The target is (3R)-hydroxymyristoyl-ACP dehydratase from Paenibacillus.

Target sequence: MHFPSIESLIPHRAPFLFVDRLIHLEKGKKAVGIKHISLSEPYLLEAGGKNVFPGTLVLEALAQVSAIAEGKEAADGSLPLLAGLNGFEFTRPVYAGDTLRLEAEIIRKRRGFAISTGTIWIGESMAAQGEILSKD

Starting binder sequence: NEIKKIYKKLLEEGLEILKKPGKESGDEEKGEEMVEAIRNKDIDDFEEIVKGADPPVKNIYNIILIIAKQVYKEDDDDDDDFKFFKL

Folding the sequences together gives this model.
Amino acid sequence: MHFPSIESLIPHRAPFLFVDRLIHLEKGKKAVGIKHISLSEPYLLEAGGKNVFPGTLVLEALAQVSAIAEGKEAADGSLPLLAGLNGFEFTRPVYAGDTLRLEAEIIRKRRGFAISTGTIWIGESMAAQGEILSKD
Amino acid sequence: NEIKKIYKKLLEEGLEILKKPGKESGDEEKGEEMVEAIRNKDIDDFEEIVKGADPPVKNIYNIILIIAKQVYKEDDDDDDDFKFFKL
Repeated sequence: MHFPSIESLIPHRAPFLFVDRLIHLEKGKKAVGIKHISLSEPYLLEAGGKNVFPGTLVLEALAQVSAIAEGKEAADGSLPLLAGLNGFEFTRPVYAGDTLRLEAEIIRKRRGFAISTGTIWIGESMAAQGEILSKD
Repeated sequence: NEIKKIYKKLLEEGLEILKKPGKESGDEEKGEEMVEAIRNKDIDDFEEIVKGADPPVKNIYNIILIIAKQVYKEDDDDDDDFKFFKL
């Protein structure tokens, strides 16, 4: 494993760190992370006899991988923030027990912001996709 | 309107997250107050809460704020394909 620790790349920490490890990193271009959704996740929602990981937090997980892809390390520990969403779709729920592959690819970068494509896979099924705006 | 339905569902999930007791603040009453502010469309008030929040809760509040802005902003802007200038 040749990737830096997640904690060295972004300031996020438990219980709000939603990337367990990286499997790909091209600074300024693309990052791919893995998140295992355990039953101990503090924000699972009970619905229909299942434990759902909210799509709201799926978006935060993608924002974290997008920040890793941007390669910005704020010297003061400031957080890159999700600033916008475009065309996001969710094609299946995320449940406890799922393993997410979180993909973020930078498609435009300007001073103070970046636009990325975010995609989430569970196995071979796409769970979500859309565009993310991030801002310092 | 399919995108708006998705964001409304995301907002409801976000509101449930705010109501969970024992999170960083542990203050269920404050969570309910934030939920009521969002449901009443007092988005500027919630935005000030987000600005004043410390990590780690700030990220969660910020996601909920972005979603709420997309759900509530639109009645005179049905043709807004990009939200980059409003967030």

All structures and outcomes here are computed predictions, and none comes from an experiment.

## Design 1

If the binder were built with I to L at position 63, would it be expected to bind better than the starting design?

Result: Most likely, yes. In the binder's fourth helix, I63 rests against target E60 and L82. Leucine keeps those contacts and adds target T56 and L59. It branches farther from the backbone, which may suit this patch better. This design becomes the running best.

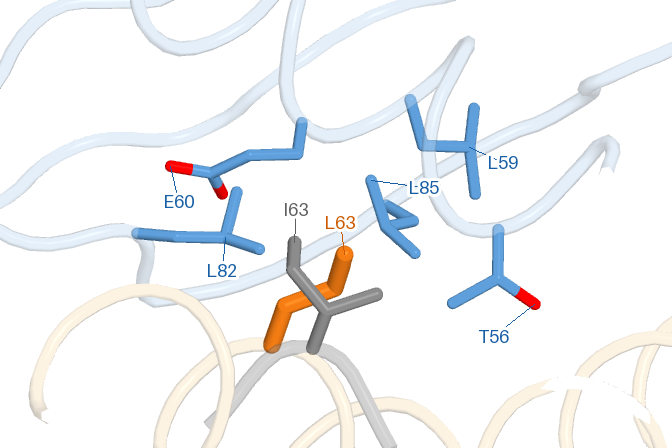
I to L at position 63 near target T56, L59, E60 and L82, with the old side chain gray, the new one orange and the target blue. These views use one predicted model apiece and draw its polar contacts as dashes; the description keeps to bonds found in a majority of the models.

## Design 2

Does it help or harm predicted binding to combine I to K at position 17, P to L at 56, Q to M at 70 and F to L at 85?

Result: It harms, badly. No reliable bound arrangement emerges. Binder I17 had nestled against target Y43, T56 and L57, and binder F85 against target R110, F113 and I115. A charge in the first, largely nonpolar patch is a plausible culprit, but the changes cannot be separated.

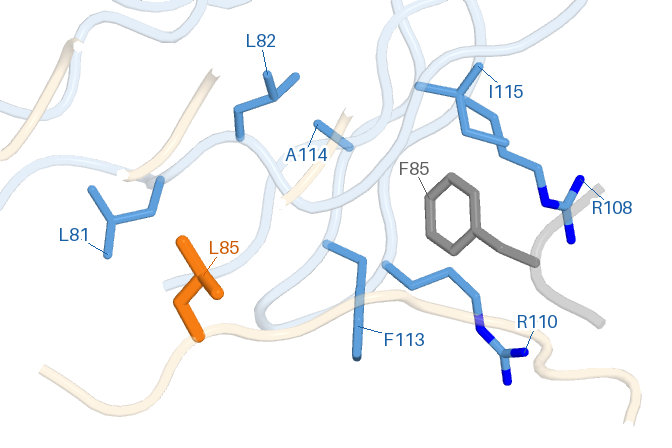
F to L at position 85, laid onto the earlier design's pose, near target R108, R110, F113 and I115.

## Design 3

Which way does predicted affinity move with I to F at position 6, P to Y at 56, V to M at 57 and L to E at 87?

Result: Sharply downward. Binder F6 adds target F88, binder Y56 meets target R13, and binder M57 settles against target F16, while binder N59 loses target H12. These mostly added contacts do not explain the drop.

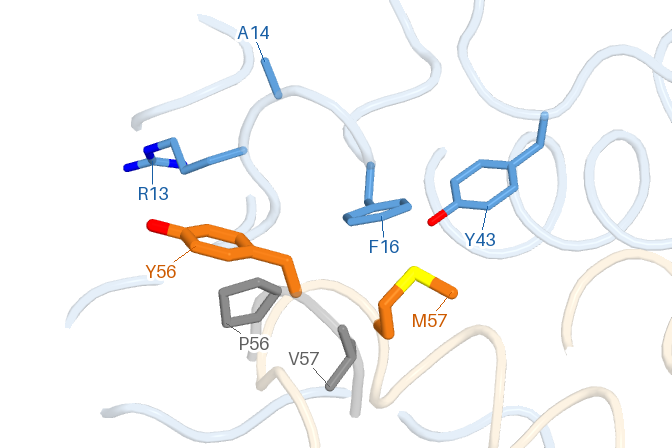
P to Y at position 56 and V to M at 57, near target R13 and F16.

## Design 4

Is F to Y at position 84 a good idea or a bad one for predicted binding?

Result: Neither, really; it holds steady. In the binder's fifth helix, F84 leans on target R110, whereas tyrosine finds no lasting partner. That contact apparently matters little.

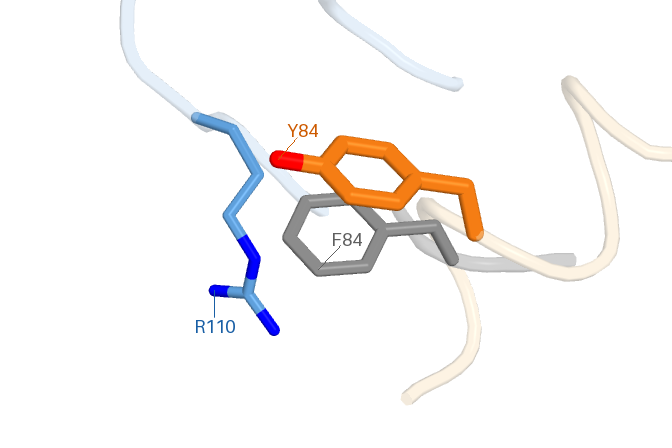
F to Y at position 84, beside target R110.

## Design 5

Should E to M at position 13 go into an affinity-maturation round?

Result: No; it is predicted to undermine binding. In the binder's first helix, E13 hydrogen-bonds to the backbone of target G55 and T56, and to the T56 side chain. Methionine keeps only the contact with target P54, and the binder shifts. A long side chain without those polar bonds may fit poorly here.

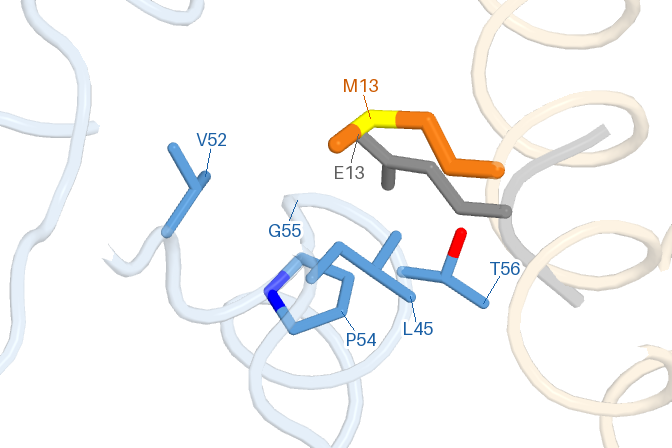
E to M at position 13, near target P54, G55 and T56.

## Design 6

Does K to P at position 86 give higher predicted affinity than the running best?

Result: No, it is comparable. Binder K86 forms a salt bridge with target E131, which proline cannot replace. The bridge seems dispensable, as charge pairs exposed to water often are.

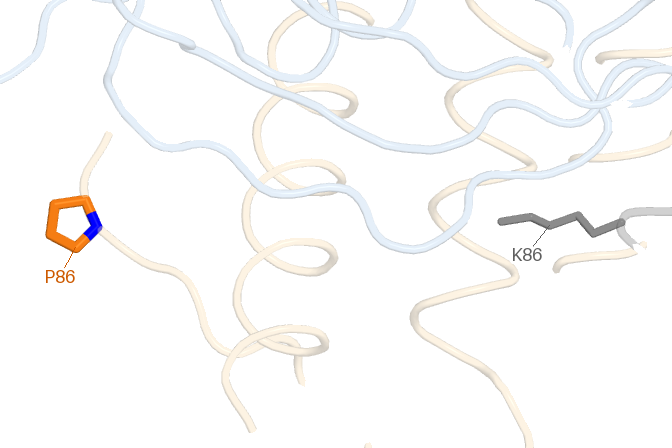
K to P at position 86, with the old binder laid onto the new pose and no target residue close enough to draw.

## Design 7

Would a binder with L to E at position 87 be expected to beat the running best?

Result: Probably not; they would be even. At the binder's tail, L87 only grazes target R108, and E87 bonds to that residue through its own backbone. This change alone therefore does not account for the drop in design 3.

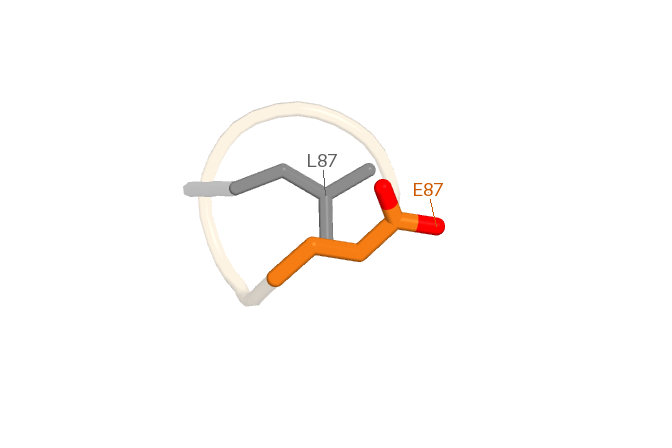
L to E at position 87, with no target residue close enough to draw.

## Design 8

And does L to Q at position 87 help or harm predicted binding?

Result: Neither, really. The light touch on target R108 gives way to a hydrogen bond from the binder's backbone to target R110. Nonpolar, charged and neutral polar side chains all seem acceptable here.

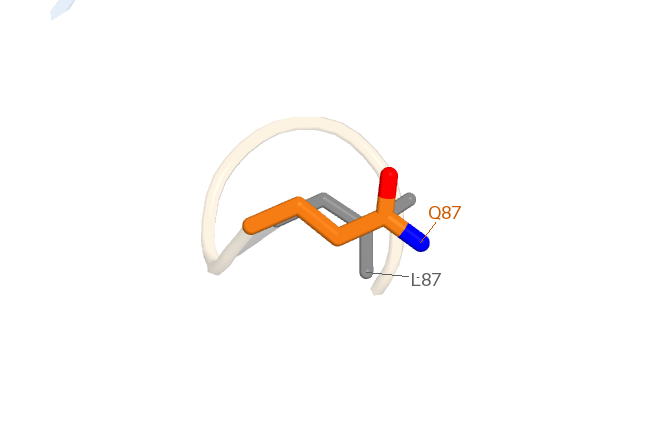
L to Q at position 87, with no target residue near enough to show.

## Design 9

Where does predicted affinity go with N to S at position 59?

Result: Upward. In the binder's fourth helix, N59 lies against target H12, while the shorter serine hydrogen-bonds to target E60. Binder I17 also gains target F16. A small hydroxyl group may fit neatly beside the acidic side chain. This design is the new running best.

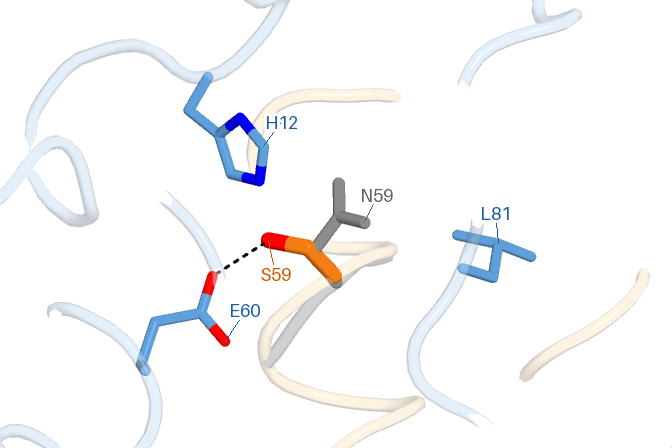
N to S at position 59, near target H12, E60 and L81.

## Design 10

What about G to T at position 52: good or bad for predicted binding?

Result: Neither; it stays level. This position in the binder's third helix makes no sustained target contact with either residue. Binder F82 loses target G84, L85 and N86 at no evident cost.

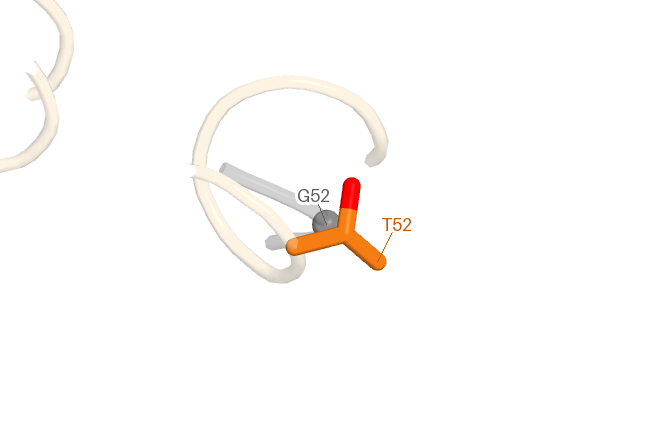
G to T at position 52, with no target residue within drawing range.

## Design 11

Does Y to W at position 7 belong in an affinity-maturation round?

Result: It is optional; predicted binding seems unaffected. Both rings lie against target L85 from the binder's first helix, and the larger one finds no additional partner.

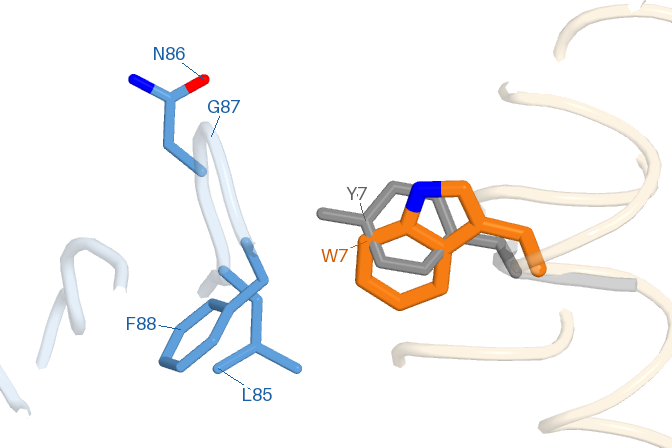
Y to W at position 7, near target L85, N86, G87 and F88.

## Design 12

Is predicted affinity enhanced by E to A at position 13, S to P at 59, F to I at 85 and L to M at 87?

Result: No, it is comparable. Binder A13 gives up the bonds to target G55 and T56, and binder P59 trades target E60 for H12 and L79. Binder I85 and M87 only skim the target, while binder F84 gains target G84, L85 and N86. That gain may compensate, but evidently the bonds at 13 and 59 are not indispensable.

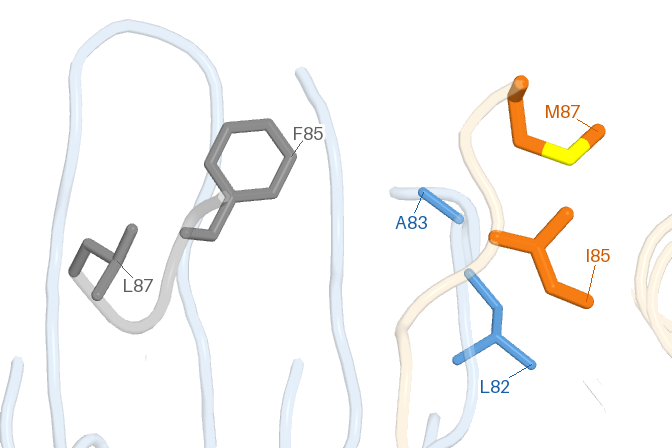
F to I at position 85 and L to M at 87, with the old binder laid onto the new pose, near target L82 and A83.

## Design 13

Suppose we build S to K at position 59: is it expected to outdo the running best?

Result: Probably not; it would fall far short. Lysine might seem a natural partner for target E60, but it loses serine's bond there and lies against target H12 and L81. The site may be too tight for a long, charged side chain.

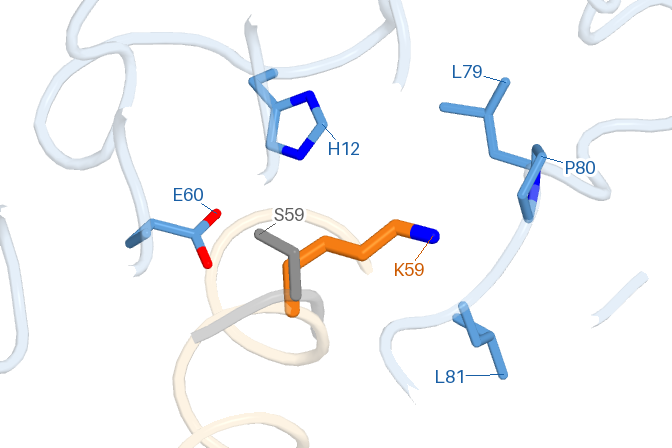
S to K at position 59, near target H12, E60 and L81.

## Design 14

Together, do N to S at position 1, I to E at 3, P to A at 21 and I to V at 66 help or harm predicted binding?

Result: They help. Binder E3 hydrogen-bonds to the backbone of target G87, where isoleucine had no partner. Binder A21 sits against target Y43, which proline only brushed. Binder V66 keeps the contacts along target L82 to L85, and position 1 stays clear of the target. No single change can take the credit, and all four carry forward in the running best.

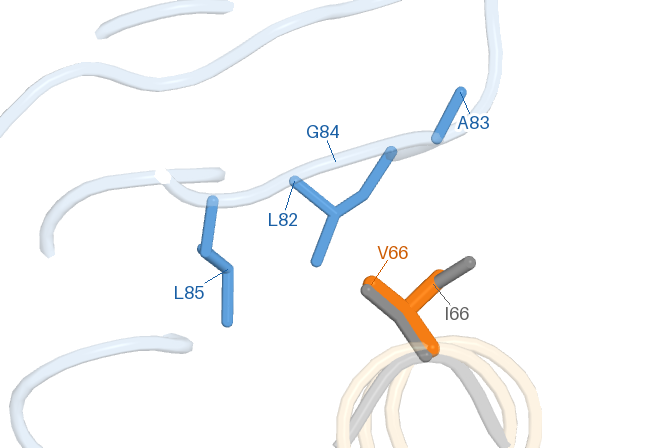
I to V at position 66, beside target L82, A83, G84 and L85.

## Design 15

In which direction does P to I at position 56 move predicted affinity?

Result: Downward. From a binder loop, P56 lightly touches target R13 and F16. Isoleucine presses against target P15 and F16, but binder S59 loses its bond to target E60, and binder A21 loses target Y43. Proline may help hold the neighbouring helix in place.

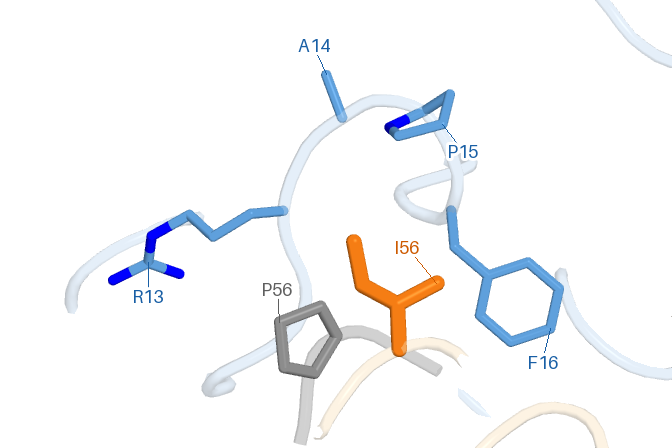
P to I at position 56, near target R13, P15 and F16.

## Design 16

Is it good or bad for predicted binding to combine E to D at position 3, L to Q at 10, I to T at 17 and F to L at 84?

Result: Bad; it drops steeply. Binder D3 loses target G87, and binder Q10 adds a bond to target T56 but loses target L59. Binder T17 keeps only target L57, and binder L84 lets go of target F113, L133 and K135. Weaker nonpolar packing along the first helix is a likely contributor, though nothing isolates it.

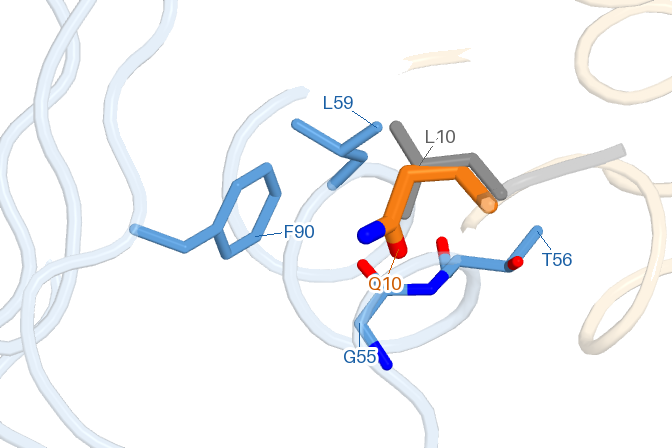
L to Q at position 10, near target G55, T56, L59 and F90.

## Design 17

Should I to M at position 6, D to N at 81, F to D at 84 and F to L at 85 enter an affinity-maturation round?

Result: They are optional; predicted binding seems unchanged. Binder M6 adds target F88. Binder N81 loses the salt bridge to target K135, binder D84 loses steady contact, and binder L85 covers a smaller patch, at target F113 and L133. Binder F82 gains target G84, I115 and E131, perhaps filling in.

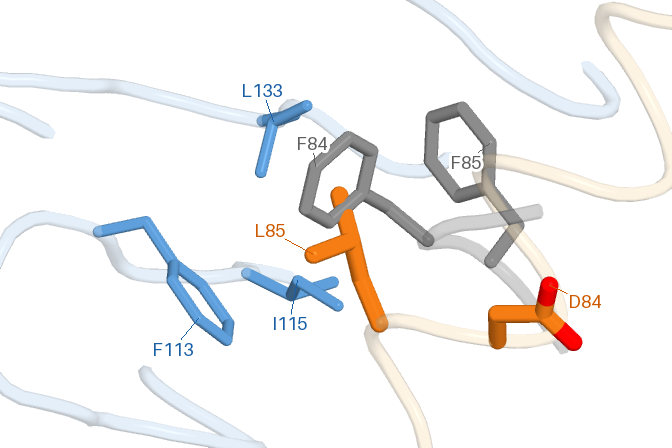
F to L at position 85 and F to D at 84, with the old binder laid onto the new pose, near target F113, I115 and L133.

## What this target wants

The best overall is design 14, which also carries the changes from designs 1 and 9. It is predicted to bind far better than the start, with a confidently modelled interface.

Final binder sequence: SEEKKIYKKLLEEGLEILKKAGKESGDEEKGEEMVEAIRNKDIDDFEEIVKGADPPVKSIYNLILVIAKQVYKEDDDDDDDFKFFKL

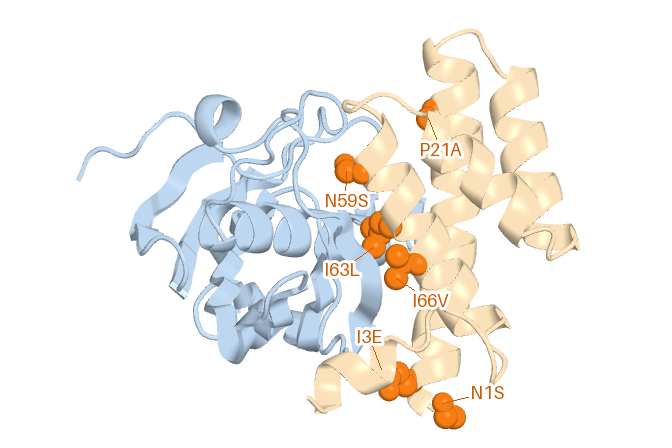
The whole final complex, with the target pale blue, the binder pale orange and the side chains that differ from the start as orange spheres.

Along the binder's first helix, the predictions favor nonpolar side chains at 6, 10 and 17, covering target F90, L59, Y43 and L57, and an aromatic ring at 7 against target L85. They favor glutamate over methionine at 13, beside the backbone of target G55 and T56. Glutamate at 3 and alanine at 21 have support only as part of a group.

In the fourth helix, they favor leucine at 63, a small hydrogen-bonding serine at 59 facing target E60, and a branched nonpolar residue at 66 along target L82 to L85. In the fifth, binder F84 and F85 cover the region around target F113, I115 and L133, but this end tolerates considerable change.

The predictions argue against lysine at 59, replacing proline at 56 with something bulky and, less certainly, polar residues at 10 and 17. Extra contacts alone do not ensure better predicted binding.